This site asks a binder to cover greasy side chains while satisfying the charged and polar groups among them. It lies on the small oxygenase component of bacterial salicylate 5-hydroxylase, where a helical stretch, a short strand and loops come together. All structures here are computed, and every verdict on binding is a prediction drawn from the modeled interface, with nothing measured.

Target sequence: MNAFANELNRPYPLYRPCRLDRATALRLRLEIETFNADYCAVLDDGLIEQWPDFFTRDALYRVTSRENADLNMPVGLIYAQGRNMMHDRAVAISRTQMFAPRYNLHLISNTRVIDESSDGIITAQANFMLLQTLVEGPTTTHMAGTYHDRFQRVDGVLLLLERQVIYDSTLIANDLVFPL

Starting minibinder, 66 residues: GRINDVDVATGEEREITEEEYREIVKNAKDVELLGRLKDPETGIPLISLIVFMKDGTSRIARIWLN

Structure prediction before any mutation:
Amino acid sequence: MNAFANELNRPYPLYRPCRLDRATALRLRLEIETFNADYCAVLDDGLIEQWPDFFTRDALYRVTSRENADLNMPVGLIYAQGRNMMHDRAVAISRTQMFAPRYNLHLISNTRVIDESSDGIITAQANFMLLQTLVEGPTTTHMAGTYHDRFQRVDGVLLLLERQVIYDSTLIANDLVFPL
Amino acid sequence: GRINDVDVATGEEREITEEEYREIVKNAKDVELLGRLKDPETGIPLISLIVFMKDGTSRIARIWLN
């Protein structure tokens, strides 16, 4: 089985316990929680053109439903291979949008560090919830699900090599496909 | 419905034919949804797509669903 087919067809893993010693796991969790807090703040403040800076140059960003992920469907809501595709999406949203004004709030919780490879790639998971408030409406739960992440240090800076966002709804709001 | 091509850098919008749209997509390496919108003047629903071209450039297509 070739590596490309393996990545497209592999279901996202069920629960895996942390394989790291406690001290290492705690340190990495704190770093990742700090990273995620900054990530959410940038997105929630509408600084969308800074979003690609959280990723390595060749990173994978994918958003798909739990149903598609469980069935190993190759398509999803968003697929961006490389920082350049992320940048183009960010510019398109930021400079050409026709959306009603809204406030987004990302809540990320239950961060789990799973493993660190010999070459320093960190595997982690977290839960997310995106709340959305339209100016003339109530706050609603817009999306919820999980992040499946791989992190890499580049010149001492922790960056996402991969973020796969698996959302739980089979129906999505039709208004906006904002970076999650 | 109506189809517009939108320049990502300037925001300039140009109505295009269905034939022109098909040619853009034929030369694309990927097409993804940016959002589902409503025309503020008419209320007609439309979709906004980002089109990643094989030459490394990107375009936006807006398609009215009427």

Each mutation changes a binder residue and is judged against the baseline, the best design up to that point.

## Mutant 1

What does L34→V, in the binder's third strand, do to binding?

Prediction: It is predicted to be damaging. L34 rests against the target's R89, A92 and I93 and makes a backbone hydrogen bond with its V177. With valine the binder cannot be placed reliably, perhaps because the shorter branch fits this patch poorly.

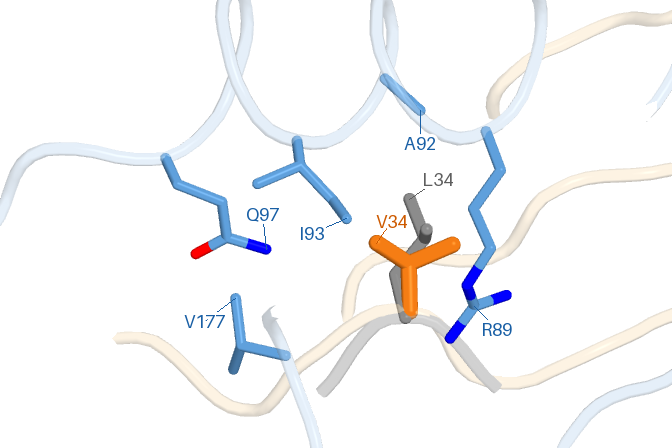
L34→V near target R89, A92 and I93, with the old side chain gray, the new one orange and target residues blue. The close-ups each come from a single predicted structure, whose polar contacts are dashed; the text follows the consensus of the predictions, so the two can differ.

## Mutant 2

How does L34→N compare with the baseline?

Prediction: Damage is predicted, and the binding mode becomes uncertain. Asparagine is close to leucine in size, but its polar amide probably suits the target's nonpolar A92 and I93 less well.

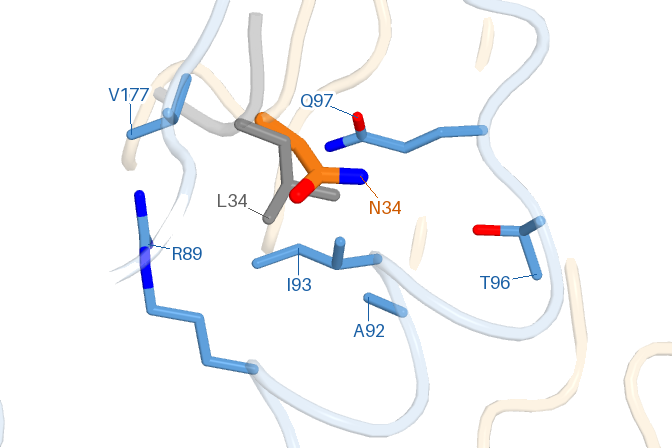
L34→N beside target R89, A92 and I93.

## Mutant 3

What follows from G35→L, one position along the strand?

Prediction: This mutation is predicted to be damaging. G35 only grazes target residues N174 to V177, and leucine leaves no dependable arrangement. The strand may need to lie too close to that loop to admit a large side chain.

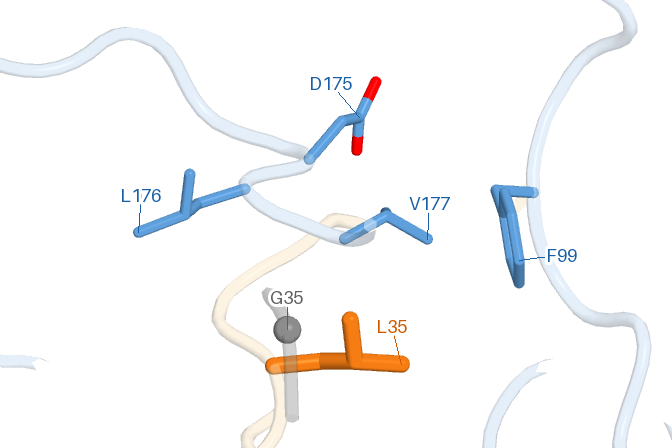
G35→L next to target D175, L176 and V177.

## Mutant 4

How does I50→M, in the fourth strand, fare?

Prediction: The model predicts a damaging effect. I50 lies against D88 and R89 on the target's helix. Flexible methionine yields no trustworthy placement, possibly for lack of isoleucine's firm, branched shape.

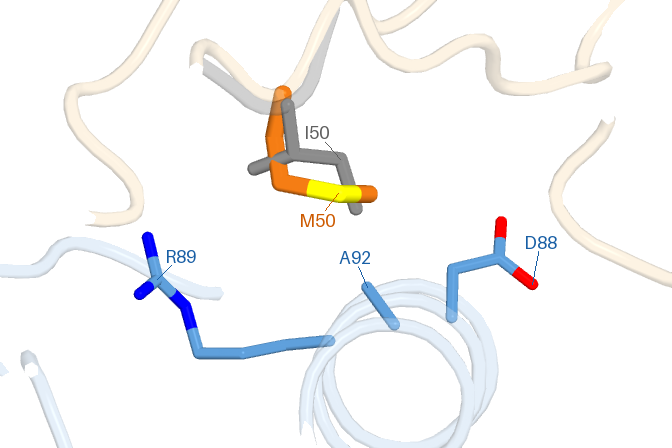
I50→M facing target D88, R89 and A92.

## Mutant 5

What is the effect of E32→W, in the third strand?

Prediction: Tryptophan is predicted to be damaging. E32 touches the target's I78 and Y79, hydrogen-bonds to the Y79 backbone and forms a salt bridge with R89. A bulky indole is unlikely to reproduce those polar links, and the complex becomes uncertain.

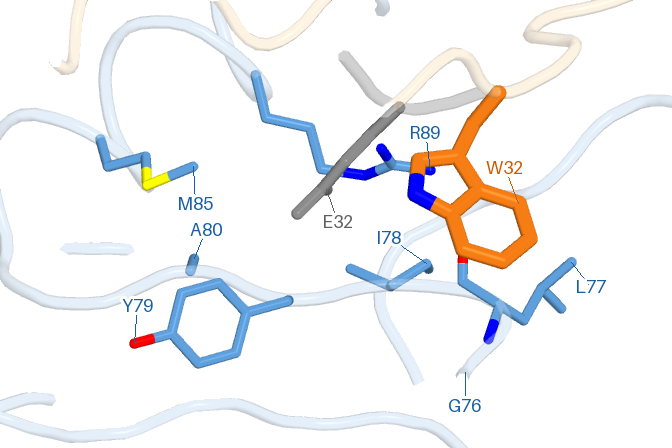
E32→W among target I78, Y79 and R89.

## Mutant 6

And E32→M?

Prediction: It too is predicted to be damaging, with no reliable docking. Methionine has roughly glutamate's reach but hydrogen-bonds poorly, so length alone seems insufficient for the target's Y79 and R89.

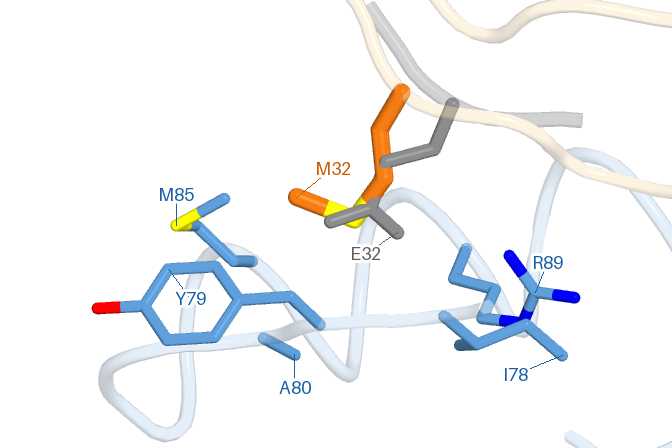
E32→M near target I78, Y79 and R89.

## Mutant 7

How does I50→V change the picture?

Prediction: The predicted effect is damaging, and the binder's position is unresolved. Valine keeps the branching but is a carbon smaller. Together with methionine, this suggests that both size and shape matter against the target's D88 and R89.

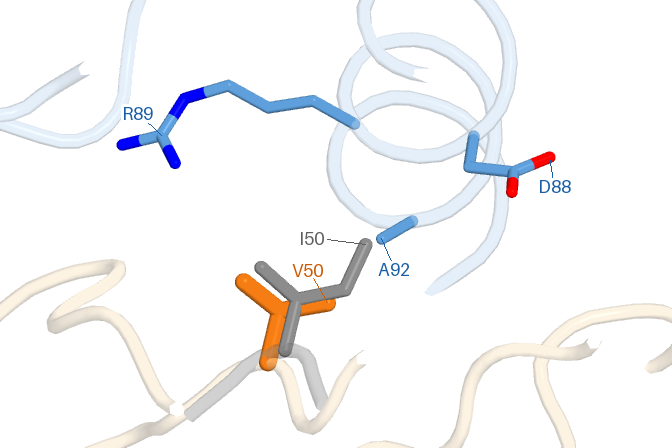
I50→V opposite target D88, R89 and A92.

## Mutant 8

What happens with L34→M?

Prediction: Methionine is predicted to be damaging here, and no convincing complex emerges. It is nonpolar and similar in volume, so the patch at target A92 and I93 appears to prefer leucine's particular shape.

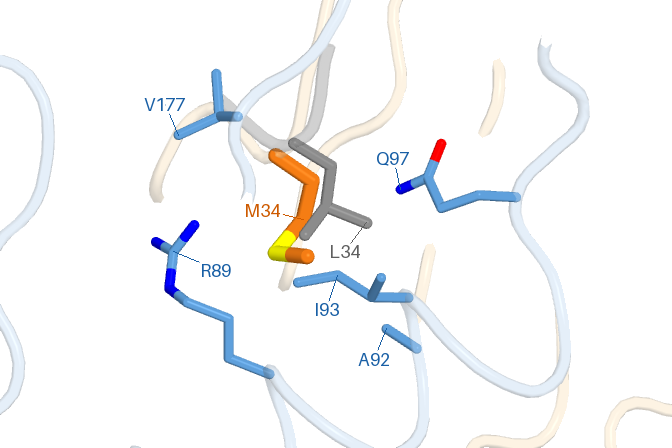
L34→M beside target R89, A92 and I93.

## Mutant 9

Where does E32→V leave the design?

Prediction: This change is predicted to be damaging, leaving the binding geometry in doubt. Like tryptophan and methionine, valine has no side-chain oxygen to offer the target's R89 or Y79 backbone, a plausible shared cause.

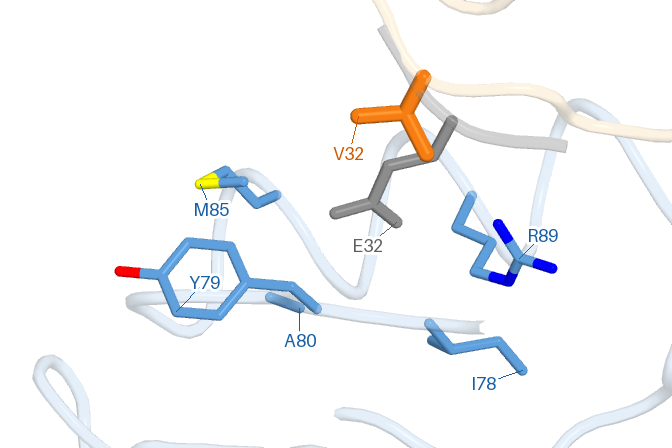
E32→V near target I78, Y79 and R89.

## Mutant 10

What does R62→Y, in the fifth strand, do?

Prediction: It is predicted to be strongly advantageous and joins the baseline. R62 hydrogen-bonds to the target's T96 backbone and leans on M98. Tyrosine also bonds to T96 and meets M98, where a ring may suit methionine better than a flexible cation does.

Elsewhere, binder V8 gains contact with target D88 and a backbone hydrogen bond to R95. Binder L33 and R36 lose their backbone bonds to R89 and N174, and I60 leaves T96, so the gain may involve a wider resettling.

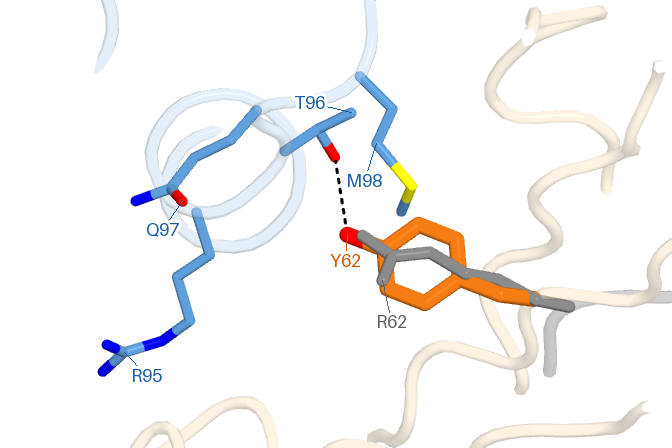
R62→Y near target T96 and M98.

## Mutant 11

With Y62 in place, how does E32→Q perform?

Prediction: A large advantage is predicted, and Q32 is carried forward. Glutamine keeps the contact and backbone hydrogen bond with target Y79, loses touch with I78, and swaps the R89 salt bridge for a hydrogen bond. Binder L33 regains its backbone bond to R89. This position seems to need hydrogen bonding at the right reach more than it needs charge.

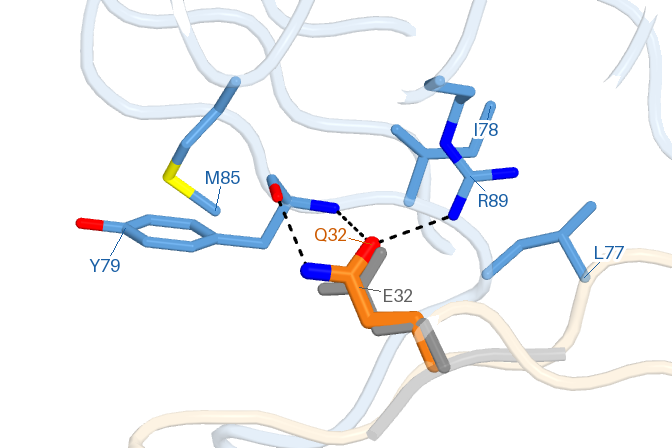
E32→Q among target I78, Y79 and R89.

## Mutant 12

What comes of E41→K, a charge reversal in a loop?

Prediction: It is predicted to be tolerated, with little change, and the baseline stays. Neither side chain makes lasting contact with the target, which probably explains the indifference.

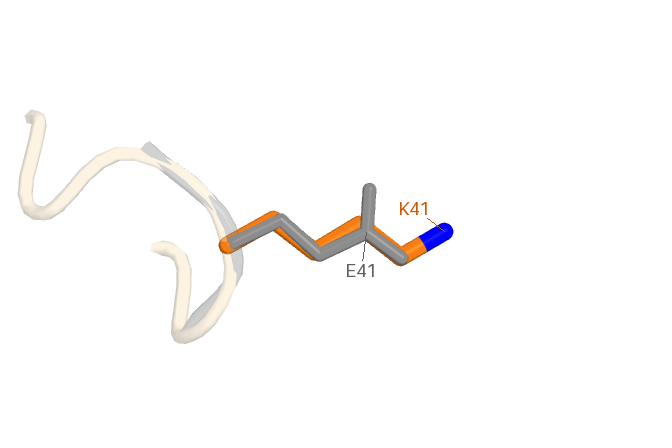
E41→K, with no target residue close enough to draw.

## Mutant 13

How does the fourth strand respond to I50→Y?

Prediction: Tyrosine is predicted to be severely damaging. Isoleucine's contacts with target D88 and R89 give way to an uncertain placement. The ring is probably too large for this close approach to the helix.

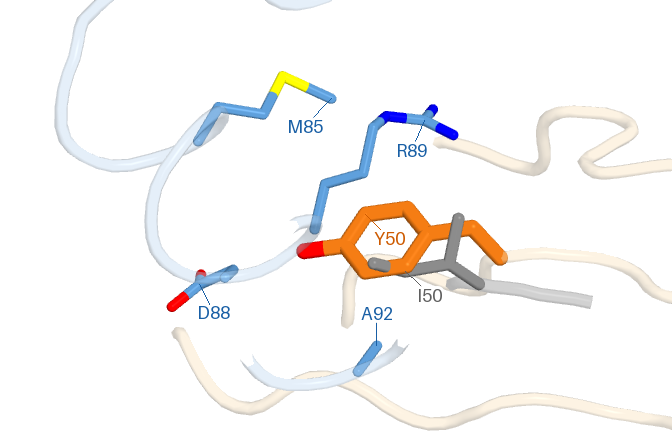
I50→Y facing target M85, D88, R89 and A92.

## Mutant 14

What does Y62→F, which removes a hydroxyl, do?

Prediction: The swap is predicted to be tolerated, about level with the baseline, which keeps Y62. In this comparison tyrosine contacts target M98, without a steady bond to T96, while phenylalanine contacts T96. The ring therefore seems more important than the hydroxyl.

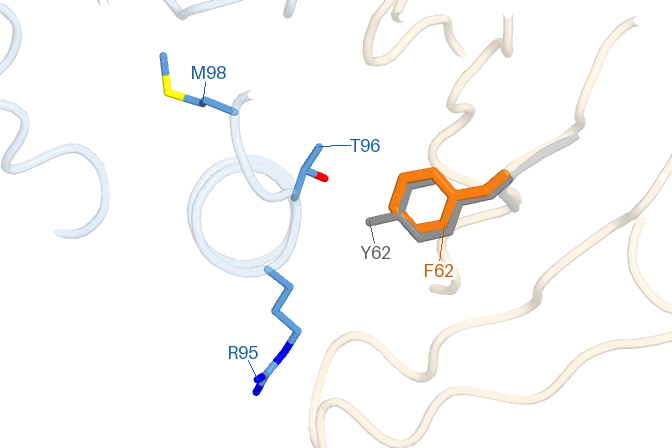
Y62→F beside target T96 and M98.

## Mutant 15

What is the result of S48→A, in the fourth strand?

Prediction: Alanine is predicted to be advantageous and enters the baseline. Neither residue steadily touches the target, but binder Y62 now rests on target T96 and hydrogen-bonds to it. The effect may be indirect, as no contact at position 48 explains it.

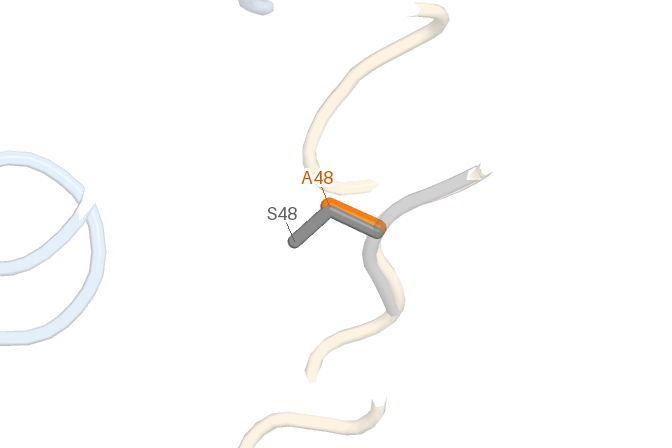
S48→A, with no target residue within drawing range.

## Mutant 16

How does A9→P, in a loop, affect the design?

Prediction: Proline is predicted to be damaging. Both residues make a backbone hydrogen bond to target R95, so the contacts do not account for the loss. Proline's restricted backbone might strain the loop.

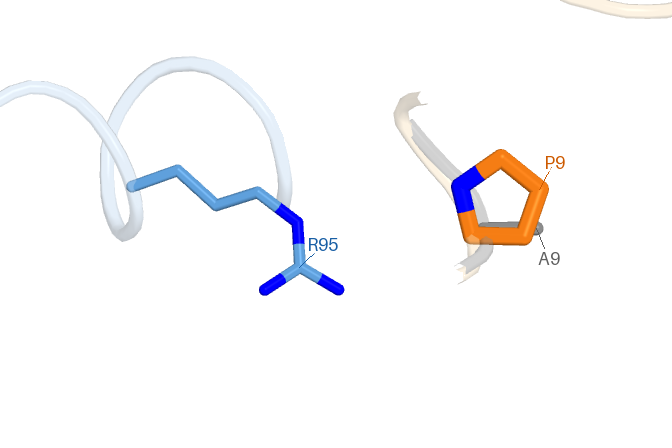
A9→P next to target R95.

## Mutant 17

What does I50→Y do on the baseline containing A48?

Prediction: Severe damage is again predicted, with no credible binding mode. The smaller residue at position 48 apparently does not make room for a ring against target D88 and R89.

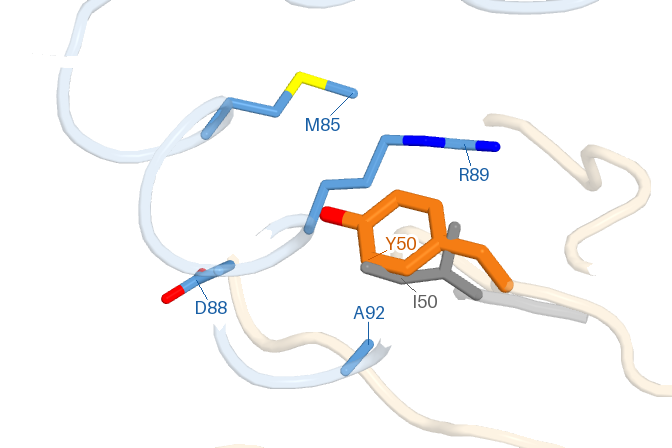
I50→Y in the A48 design, near target D88, R89 and A92.

## Mutant 18

How does S58→Y, in the fifth strand, turn out?

Prediction: It is predicted to be highly damaging. Serine touches target D88 and hydrogen-bonds to it, whereas tyrosine only touches it. Binder V8 also loses contact with D88 and V91, and Y62 loses its bond to T96, suggesting that the ring displaces its neighbors.

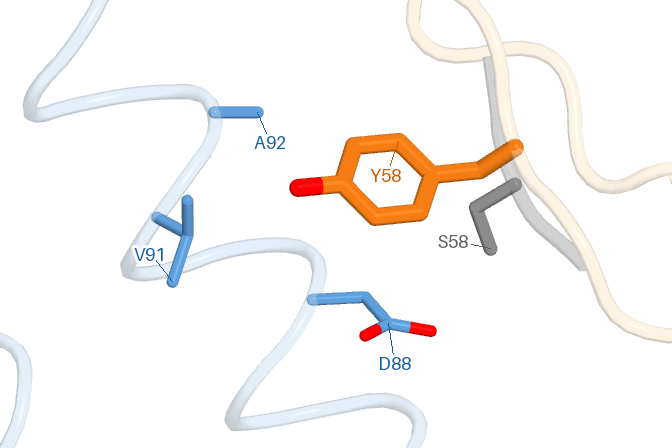
S58→Y near target D88, V91 and A92.

## What the target wants

The best design carries E32→Q + S48→A + R62→Y. It is predicted to bind far better than the start, with a confidently modeled interface.

Final sequence: GRINDVDVATGEEREITEEEYREIVKNAKDVQLLGRLKDPETGIPLIALIVFMKDGTSRIAYIWLN

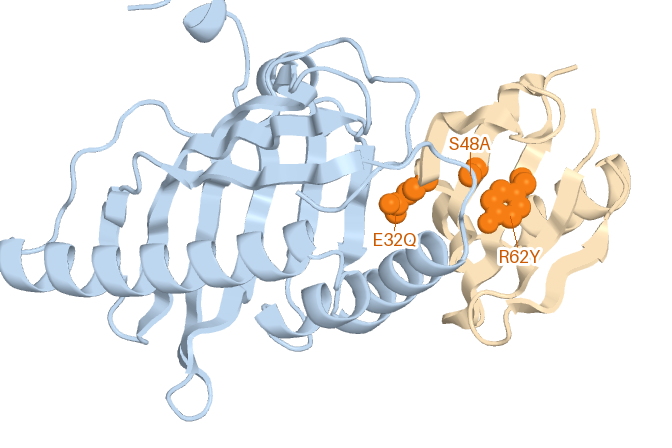
The final complex, with the target pale blue, the binder pale orange and the changed side chains as orange spheres.

The predictions favor a binder whose third strand makes backbone hydrogen bonds to the target's R89, D175 and V177. Along that strand they favor glutamine at 32 to engage Y79 and R89, leucine at 34 against A92, and glycine over leucine at 35.

Against the target's helix, they favor isoleucine at 50 and a small hydrogen-bonding serine at 58 for D88. An aromatic ring at 62 suits T96 and M98, and alanine at 48 appears to help indirectly. The binder's V8 and A9 hold target R95 through their backbones, F52 covers M85, I60 meets A92 and R95, and L37, P40 and L46 gather around M98, though of these only A9 is tested.

The predictions argue against nonpolar side chains at 32, bulk at 35, 50 or 58, proline at 9, and even modest changes of shape at 34 and 50.